# Substitutions in a minibinder against a gammaproteobacterial O-methyltransferase

The target is an O-methyltransferase from Gammaproteobacteria.

Target sequence: MNFYSYMEILERIGLENDGYETVKENKYLNITKDTGVFLDMMVCIIKPSKVLEIGTSNGYSTLWLAKNLPEKGKLITIEKQSSKAKESMSHIRKVGFENKVTSVVGTVQNYLESNNELFDMIFLDANRLEYLDYYDSLIASLRCGGLLVCDNAISHEEELKPFTCMVEEDKRLLSFTLNVGKGEFLVYKY

Starting binder: METHEERNARLRRRFDAATTPEERQAVADDLADAIREMMKRPKPGDKEPKKAIKSGLKLLLDFMV

Nothing here has been measured: every structure and outcome is a computational prediction.

## 1. K43E

Lys43, in a binder loop, only grazes target Tyr190. Carrying K43E, the binder is predicted to be about as strong as its parent, the starting design. Glu43 grazes the same ring, so charge here probably matters little. The parent stays.

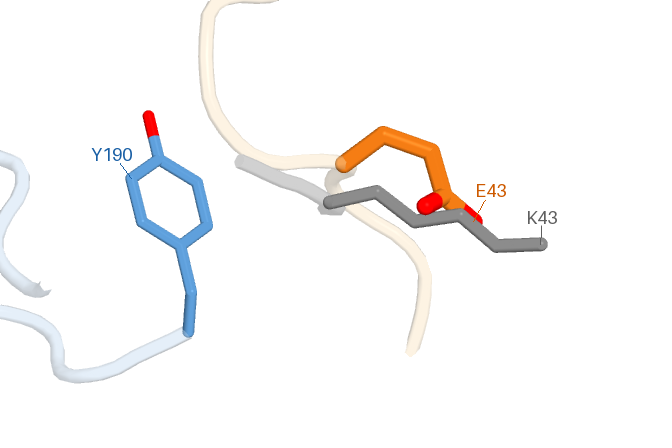
K43E beside target Tyr190, with the old side chain gray, the new one orange and the target blue. Only one of the repeated predictions is pictured each time, with dashes for its possible hydrogen bonds; the discussion ignores those that don't recur across predictions.

## 2. M39W

Met39, in binder helix 2, rests against target Tyr188 and hydrogen-bonds to it through its own backbone. If M39W is made, the binder is expected to bind worse. The model cannot place this candidate reliably, perhaps because a rigid indole does not fit where flexible methionine does.

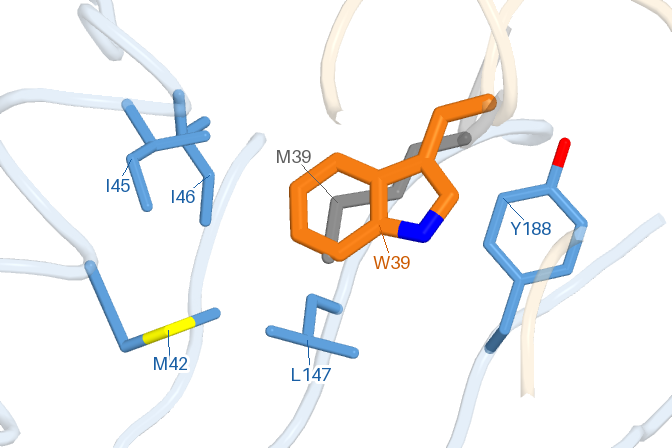
M39W among target Met42, Ile45, Ile46, Leu147 and Tyr188.

## 3. K58F

Lys58, in binder helix 3, lies against target Leu178. The computed verdict on K58F is reduced binding. Phenylalanine seems a reasonable partner for leucine, but no dependable complex emerges, leaving the loss unexplained.

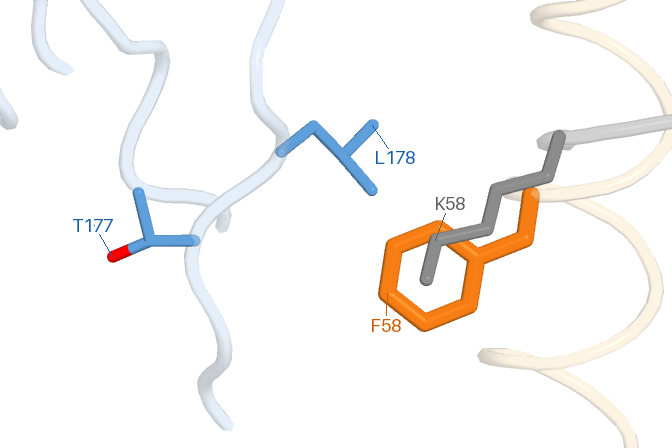
K58F next to target Thr177 and Leu178.

## 4. S55A

Binder Ser55, also in helix 3, makes no consistent contact with the target. Try S55A, and binding drops, per the model. The binder's placement becomes uncertain, for reasons the contacts do not reveal.

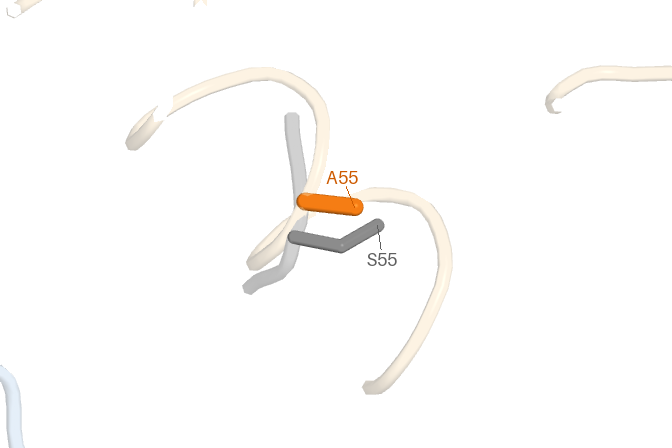
S55A, with no target residue near enough to draw.

## 5. M39F+K43A+P44R+I53P

Binder Met39 touches target Tyr188, and binder Ile53 meets target Phe176. In the binder loop, Lys43 skims target Tyr190 and Pro44 rests on it. Carrying all four substitutions, the binder is predicted to be weaker than the parent, and it has no clear docking position. Proline could disrupt helix 3, though its effect is not isolated.

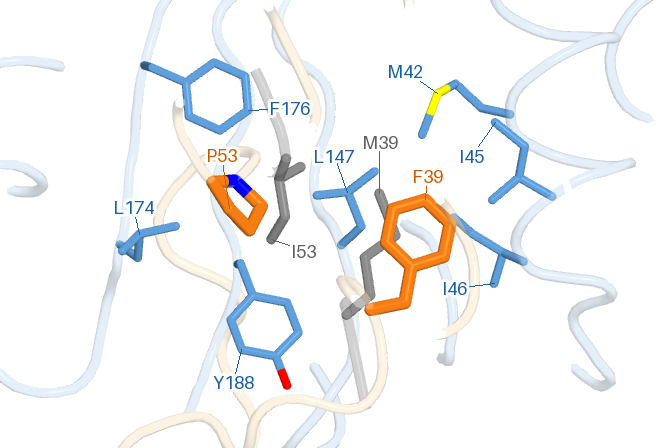
M39F and I53P overlaid on the parent's pose, near target Ile45, Phe176 and Tyr188.

## 6. M39A+K40R+P44S+K50R

Binder Met39 and, marginally, Lys40 contact target Tyr188, while binder Pro44 meets target Tyr190. Binder Lys50 lies across target Leu174 and Phe176 and hydrogen-bonds to the Ser175 backbone. If these substitutions are made, modelled binding is worse. No trustworthy arrangement appears. Trimming nonpolar side chains beside the tyrosines may contribute, but any of the four could be responsible.

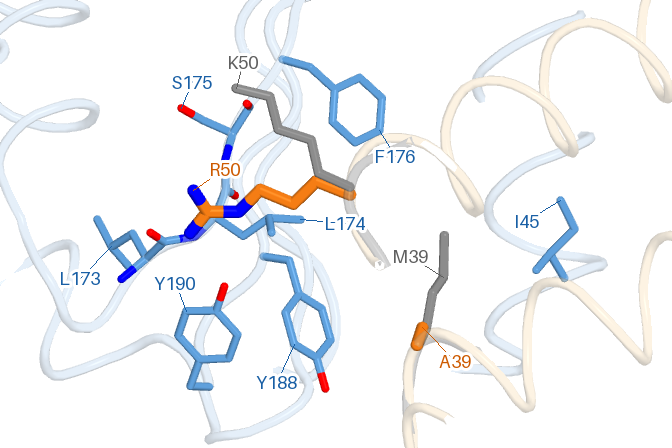
K50R and M39A overlaid on the parent's pose, near target Leu174, Ser175, Phe176 and Tyr188.

## 7. M64W

The parent is still the starting design, whose Met64, at the end of helix 3, touches target Met41. The predicted verdict on M64W is greatly improved binding. Trp64 keeps that contact, reaches target Cys44 and hydrogen-bonds to target Asp40. The indole likely helps by combining a broad nonpolar face with an NH donor. This candidate becomes the parent.

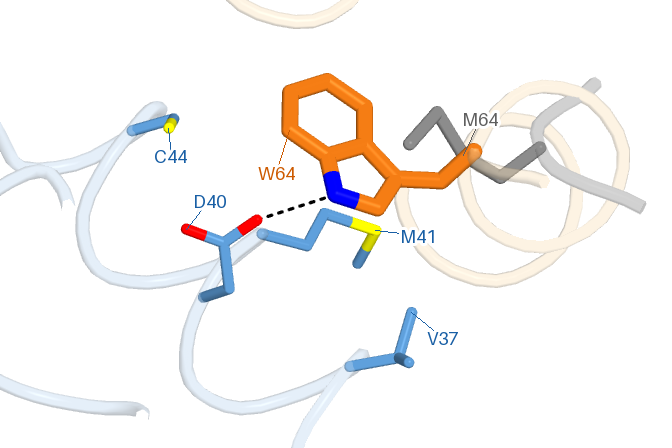
M64W with target Val37, Asp40, Met41 and Cys44.

## 8. P42L

Pro42, in the binder loop, sits against target Tyr188 and Tyr190. Try P42L, and binding rises, per the model. Leu42 touches the same rings, while binder Asp33 gains a salt bridge to target Lys47 and binder Lys54 a hydrogen bond to the backbone of target Thr177. Releasing proline's backbone constraint may let the helices settle better. The parent now carries P42L+M64W.

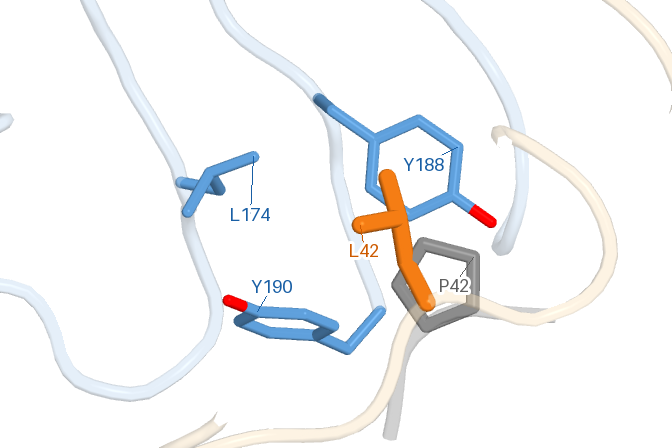
P42L with target Leu174, Tyr188 and Tyr190.

## 9. L61F

Leu61, in binder helix 3, contacts target Phe38, Met41 and Val180. With L61F, predicted binding is little different from the parent's. Phe61 additionally reaches target Asp34 and Val37, binder Trp64 picks up Val37 too, and binder Lys58 hydrogen-bonds to the backbone of target Asn179. Binder Asp33 loses its salt bridge, possibly offsetting these gains. The parent stays.

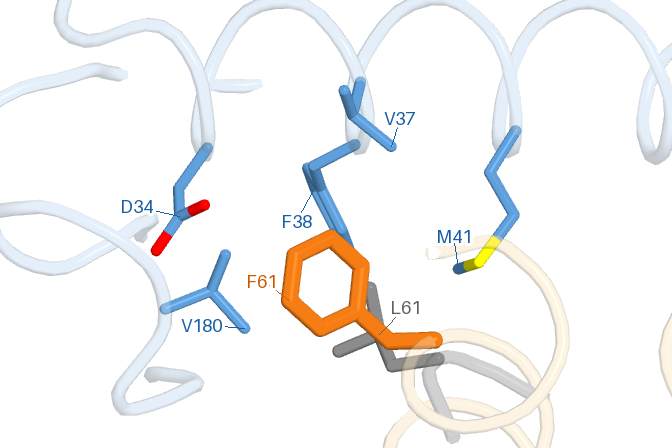
L61F among target Asp34, Val37, Phe38, Met41 and Val180.

## 10. K43E

In the current parent, Lys43 still just brushes target Tyr190. If K43E is made here, the binder is expected to bind about equally well. Glu43 remains peripheral, which probably explains the indifference, and is not kept.

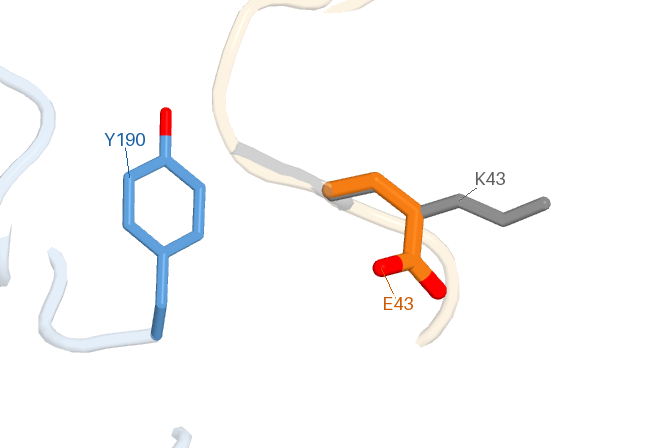
K43E near target Tyr190.

## 11. L61M

Binder Leu61 occupies the nonpolar patch of target Phe38, Met41 and Val180. The modelled verdict on L61M is essentially unchanged binding. Met61 has the same partners, suggesting that the patch accepts several hydrophobic shapes. The parent keeps leucine.

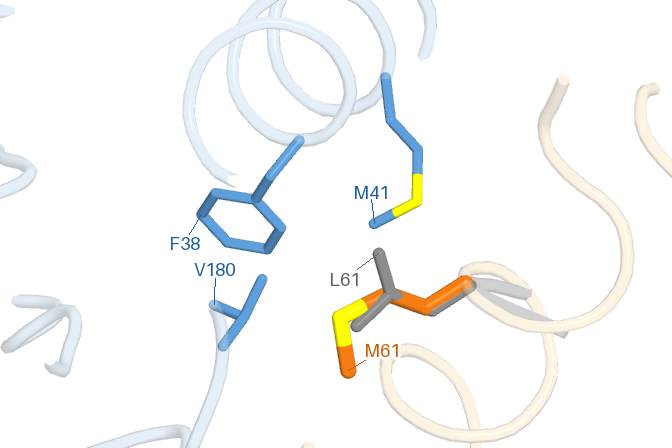
L61M against target Phe38, Met41 and Val180.

## 12. P44W

Binder Pro44 leans on target Tyr190. Try P44W, and computed binding drops sharply. The binder docks differently, with Trp44 against target Val37, Met41 and Cys44 and hydrogen-bonded to Asp40. Binder Trp64 uses much of that patch in the parent, so a second tryptophan may encourage a competing, poorer arrangement.

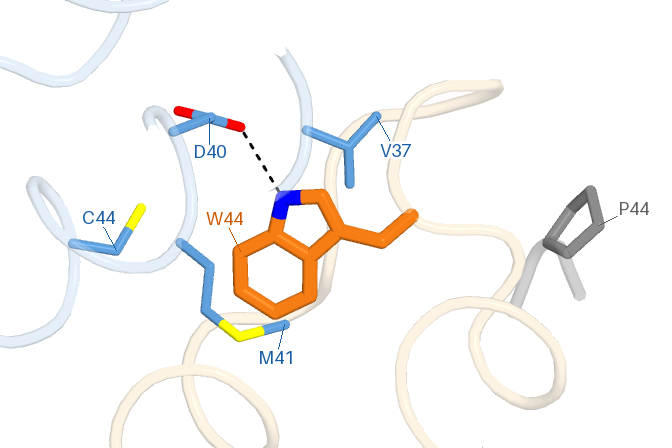
P44W with the old binder overlaid on the new pose, beside target Val37, Asp40, Met41 and Cys44.

## 13. K50H

Lys50, early in binder helix 3, contacts target Leu174, Phe176 and the Ser175 backbone. Carrying K50H, the binder is predicted to roughly match the parent. His50 retains only Phe176, but binder Pro49 gains packing with target Leu174, as does binder Met39 with target Tyr188, which may compensate. The substitution is not kept.

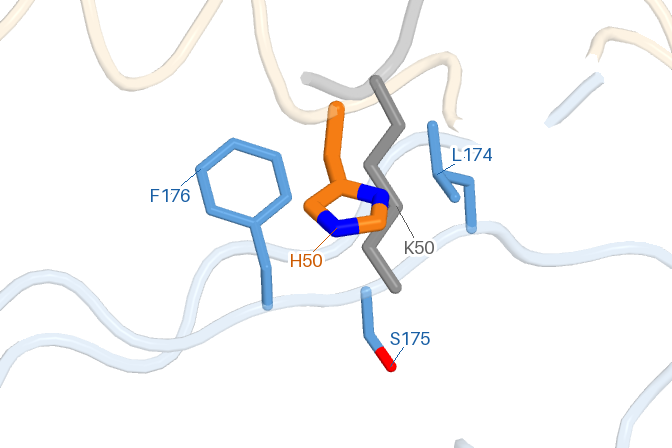
K50H alongside target Leu174, Ser175 and Phe176.

## 14. L57M

Leu57, midway along binder helix 3, touches target Met42, Phe176 and Leu178. If L57M is made, modelled binding is about the same. Met57 adds target Leu186, while binder Ala32 and Met39 gain packing with target Ile45 and Tyr188, respectively. Leucine probably fills this site adequately already, and it stays.

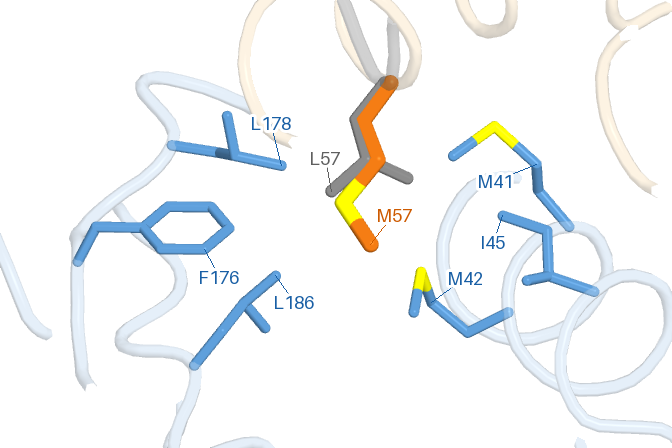
L57M among target Met42, Phe176, Leu178 and Leu186.

## 15. A32I+P49G+L61F+W64M

Ala32, in binder helix 2, hardly reaches target Ile45, and binder Pro49 has no regular partner. Binder Leu61 contacts target Phe38, Met41 and Val180, while binder Trp64 engages target Asp40, Met41 and Cys44. The predicted verdict on this combination is improved binding, and it becomes the parent.

Ile32 fits against target Cys44 and Ile45, Phe61 adds target Asp34, Gly49 has no steady contact, and Met64 keeps only target Met41. Binder Leu57 also reaches Met41. Binder Arg36 trades a hydrogen bond to the target backbone at Ile46 for one at Cys44 and nears the like-charged target Lys47, whose salt bridge to binder Asp33 is lost. Broader hydrophobic packing may outweigh the losses, but no single substitution can take the credit.

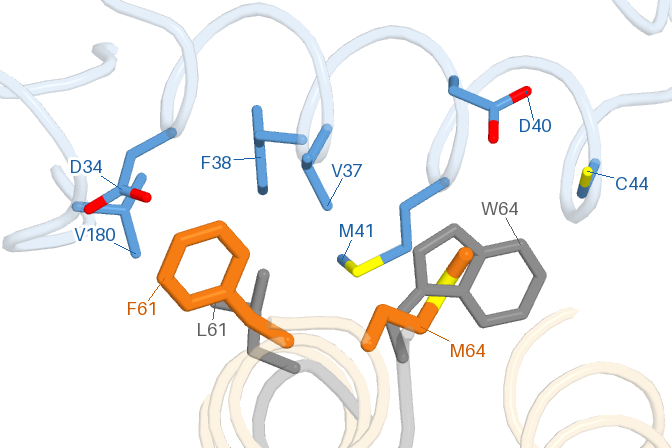
L61F and W64M with target Asp34, Phe38, Asp40, Met41, Cys44 and Val180.

## 16. M39E

Binder Met39 still lies against target Tyr188 and makes its backbone hydrogen bond. Try M39E, and binding falls steeply, per the model, with no reliable bound position. A likely reason is the cost of burying a carboxylate in largely nonpolar surroundings.

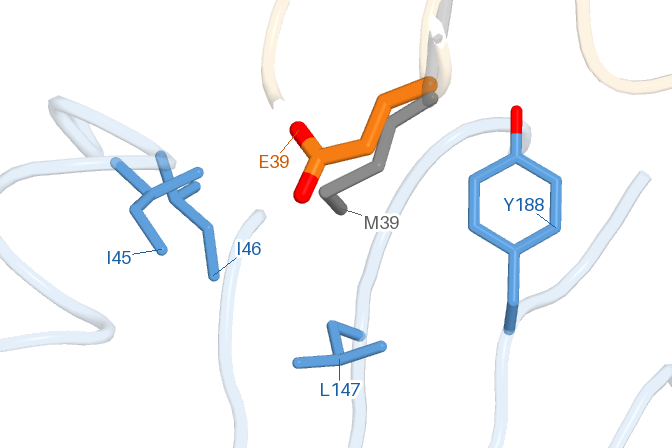
M39E overlaid on the parent's pose, near target Ile45, Ile46, Leu147 and Tyr188.

## 17. L42F+K50R+I53Y+L57Q

Binder Leu42 touches target Leu174 and Tyr188, and binder Lys50 spans target Leu174 to Phe176. Binder Ile53 and Leu57 share Phe176, with Leu57 also meeting target Met41, Met42 and Leu178. Carrying these substitutions, the binder is predicted to be much weaker, and its placement is unresolved. Polar glutamine in a hydrophobic site or crowding by the new rings could be responsible.

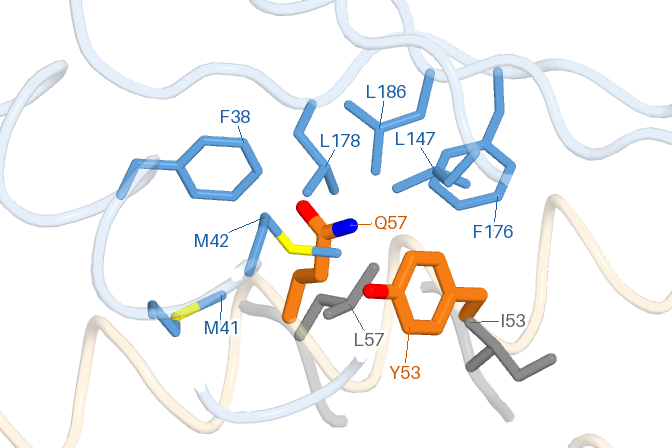
L57Q and I53Y overlaid on the parent's pose, near target Met41, Met42, Phe176 and Leu178.

## 18. K43S+P44H+K54T+L57V

Binder Pro44 and, faintly, Lys43 touch target Tyr190. Binder Lys54 and Leu57 cover target Phe176 and Leu178, with Leu57 extending to target Met41 and Met42. If all four are replaced, the binder is expected to bind far worse. No convincing complex forms. Threonine and valine are short and beta-branched, so they might weaken both helix 3 and its packing, although the loop substitutions could also matter.

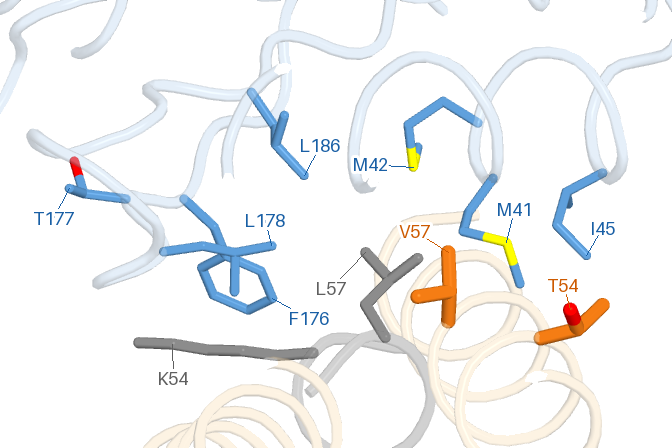
L57V and K54T with target Met41, Met42, Phe176 and Leu178.

## What the predictions favor

The best design is candidate 15, which differs from the start by A32I+P42L+P49G+L61F. It is predicted to bind far better than the start, with a confidently modelled interface.

Final binder: METHEERNARLRRRFDAATTPEERQAVADDLIDAIREMMKRLKPGDKEGKKAIKSGLKLLFDFMV

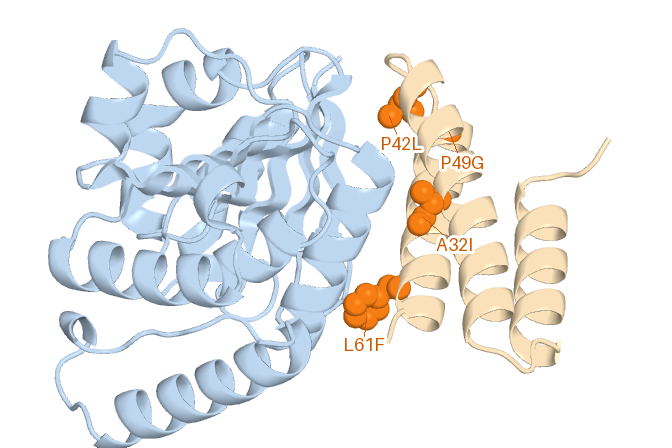
The final complex, with the target pale blue, the binder pale orange and side chains that differ from the start as orange spheres.

The predictions favor a mostly hydrophobic face spanning the target's helical and strand surfaces. On binder helix 2, Ile32 and Ile35 cover target Ile45, Arg36 hydrogen-bonds to the nearby target backbone, and flexible Met39 meets target Tyr188. In the binder loop, Leu42 is preferred to proline, and Pro44 rests on target Tyr190.

On binder helix 3, Lys50, Ile53 and Lys54 gather around target Phe176, while Leu57, Leu60, Phe61 and Met64 surround target Met41. Binder position 57 accepts leucine or methionine, and 61 accepts either of those or phenylalanine. Tryptophan at 64 is strongly favored as a single substitution, though the best design does without it. Glutamate at 43 and histidine at 50 are tolerated.

The predictions argue against tryptophan or glutamate at binder position 39, tryptophan at 44, alanine at 55 and phenylalanine at 58. Proline or tyrosine at 53 and glutamine or valine at 57 are also suspect, though only on evidence from combined substitutions.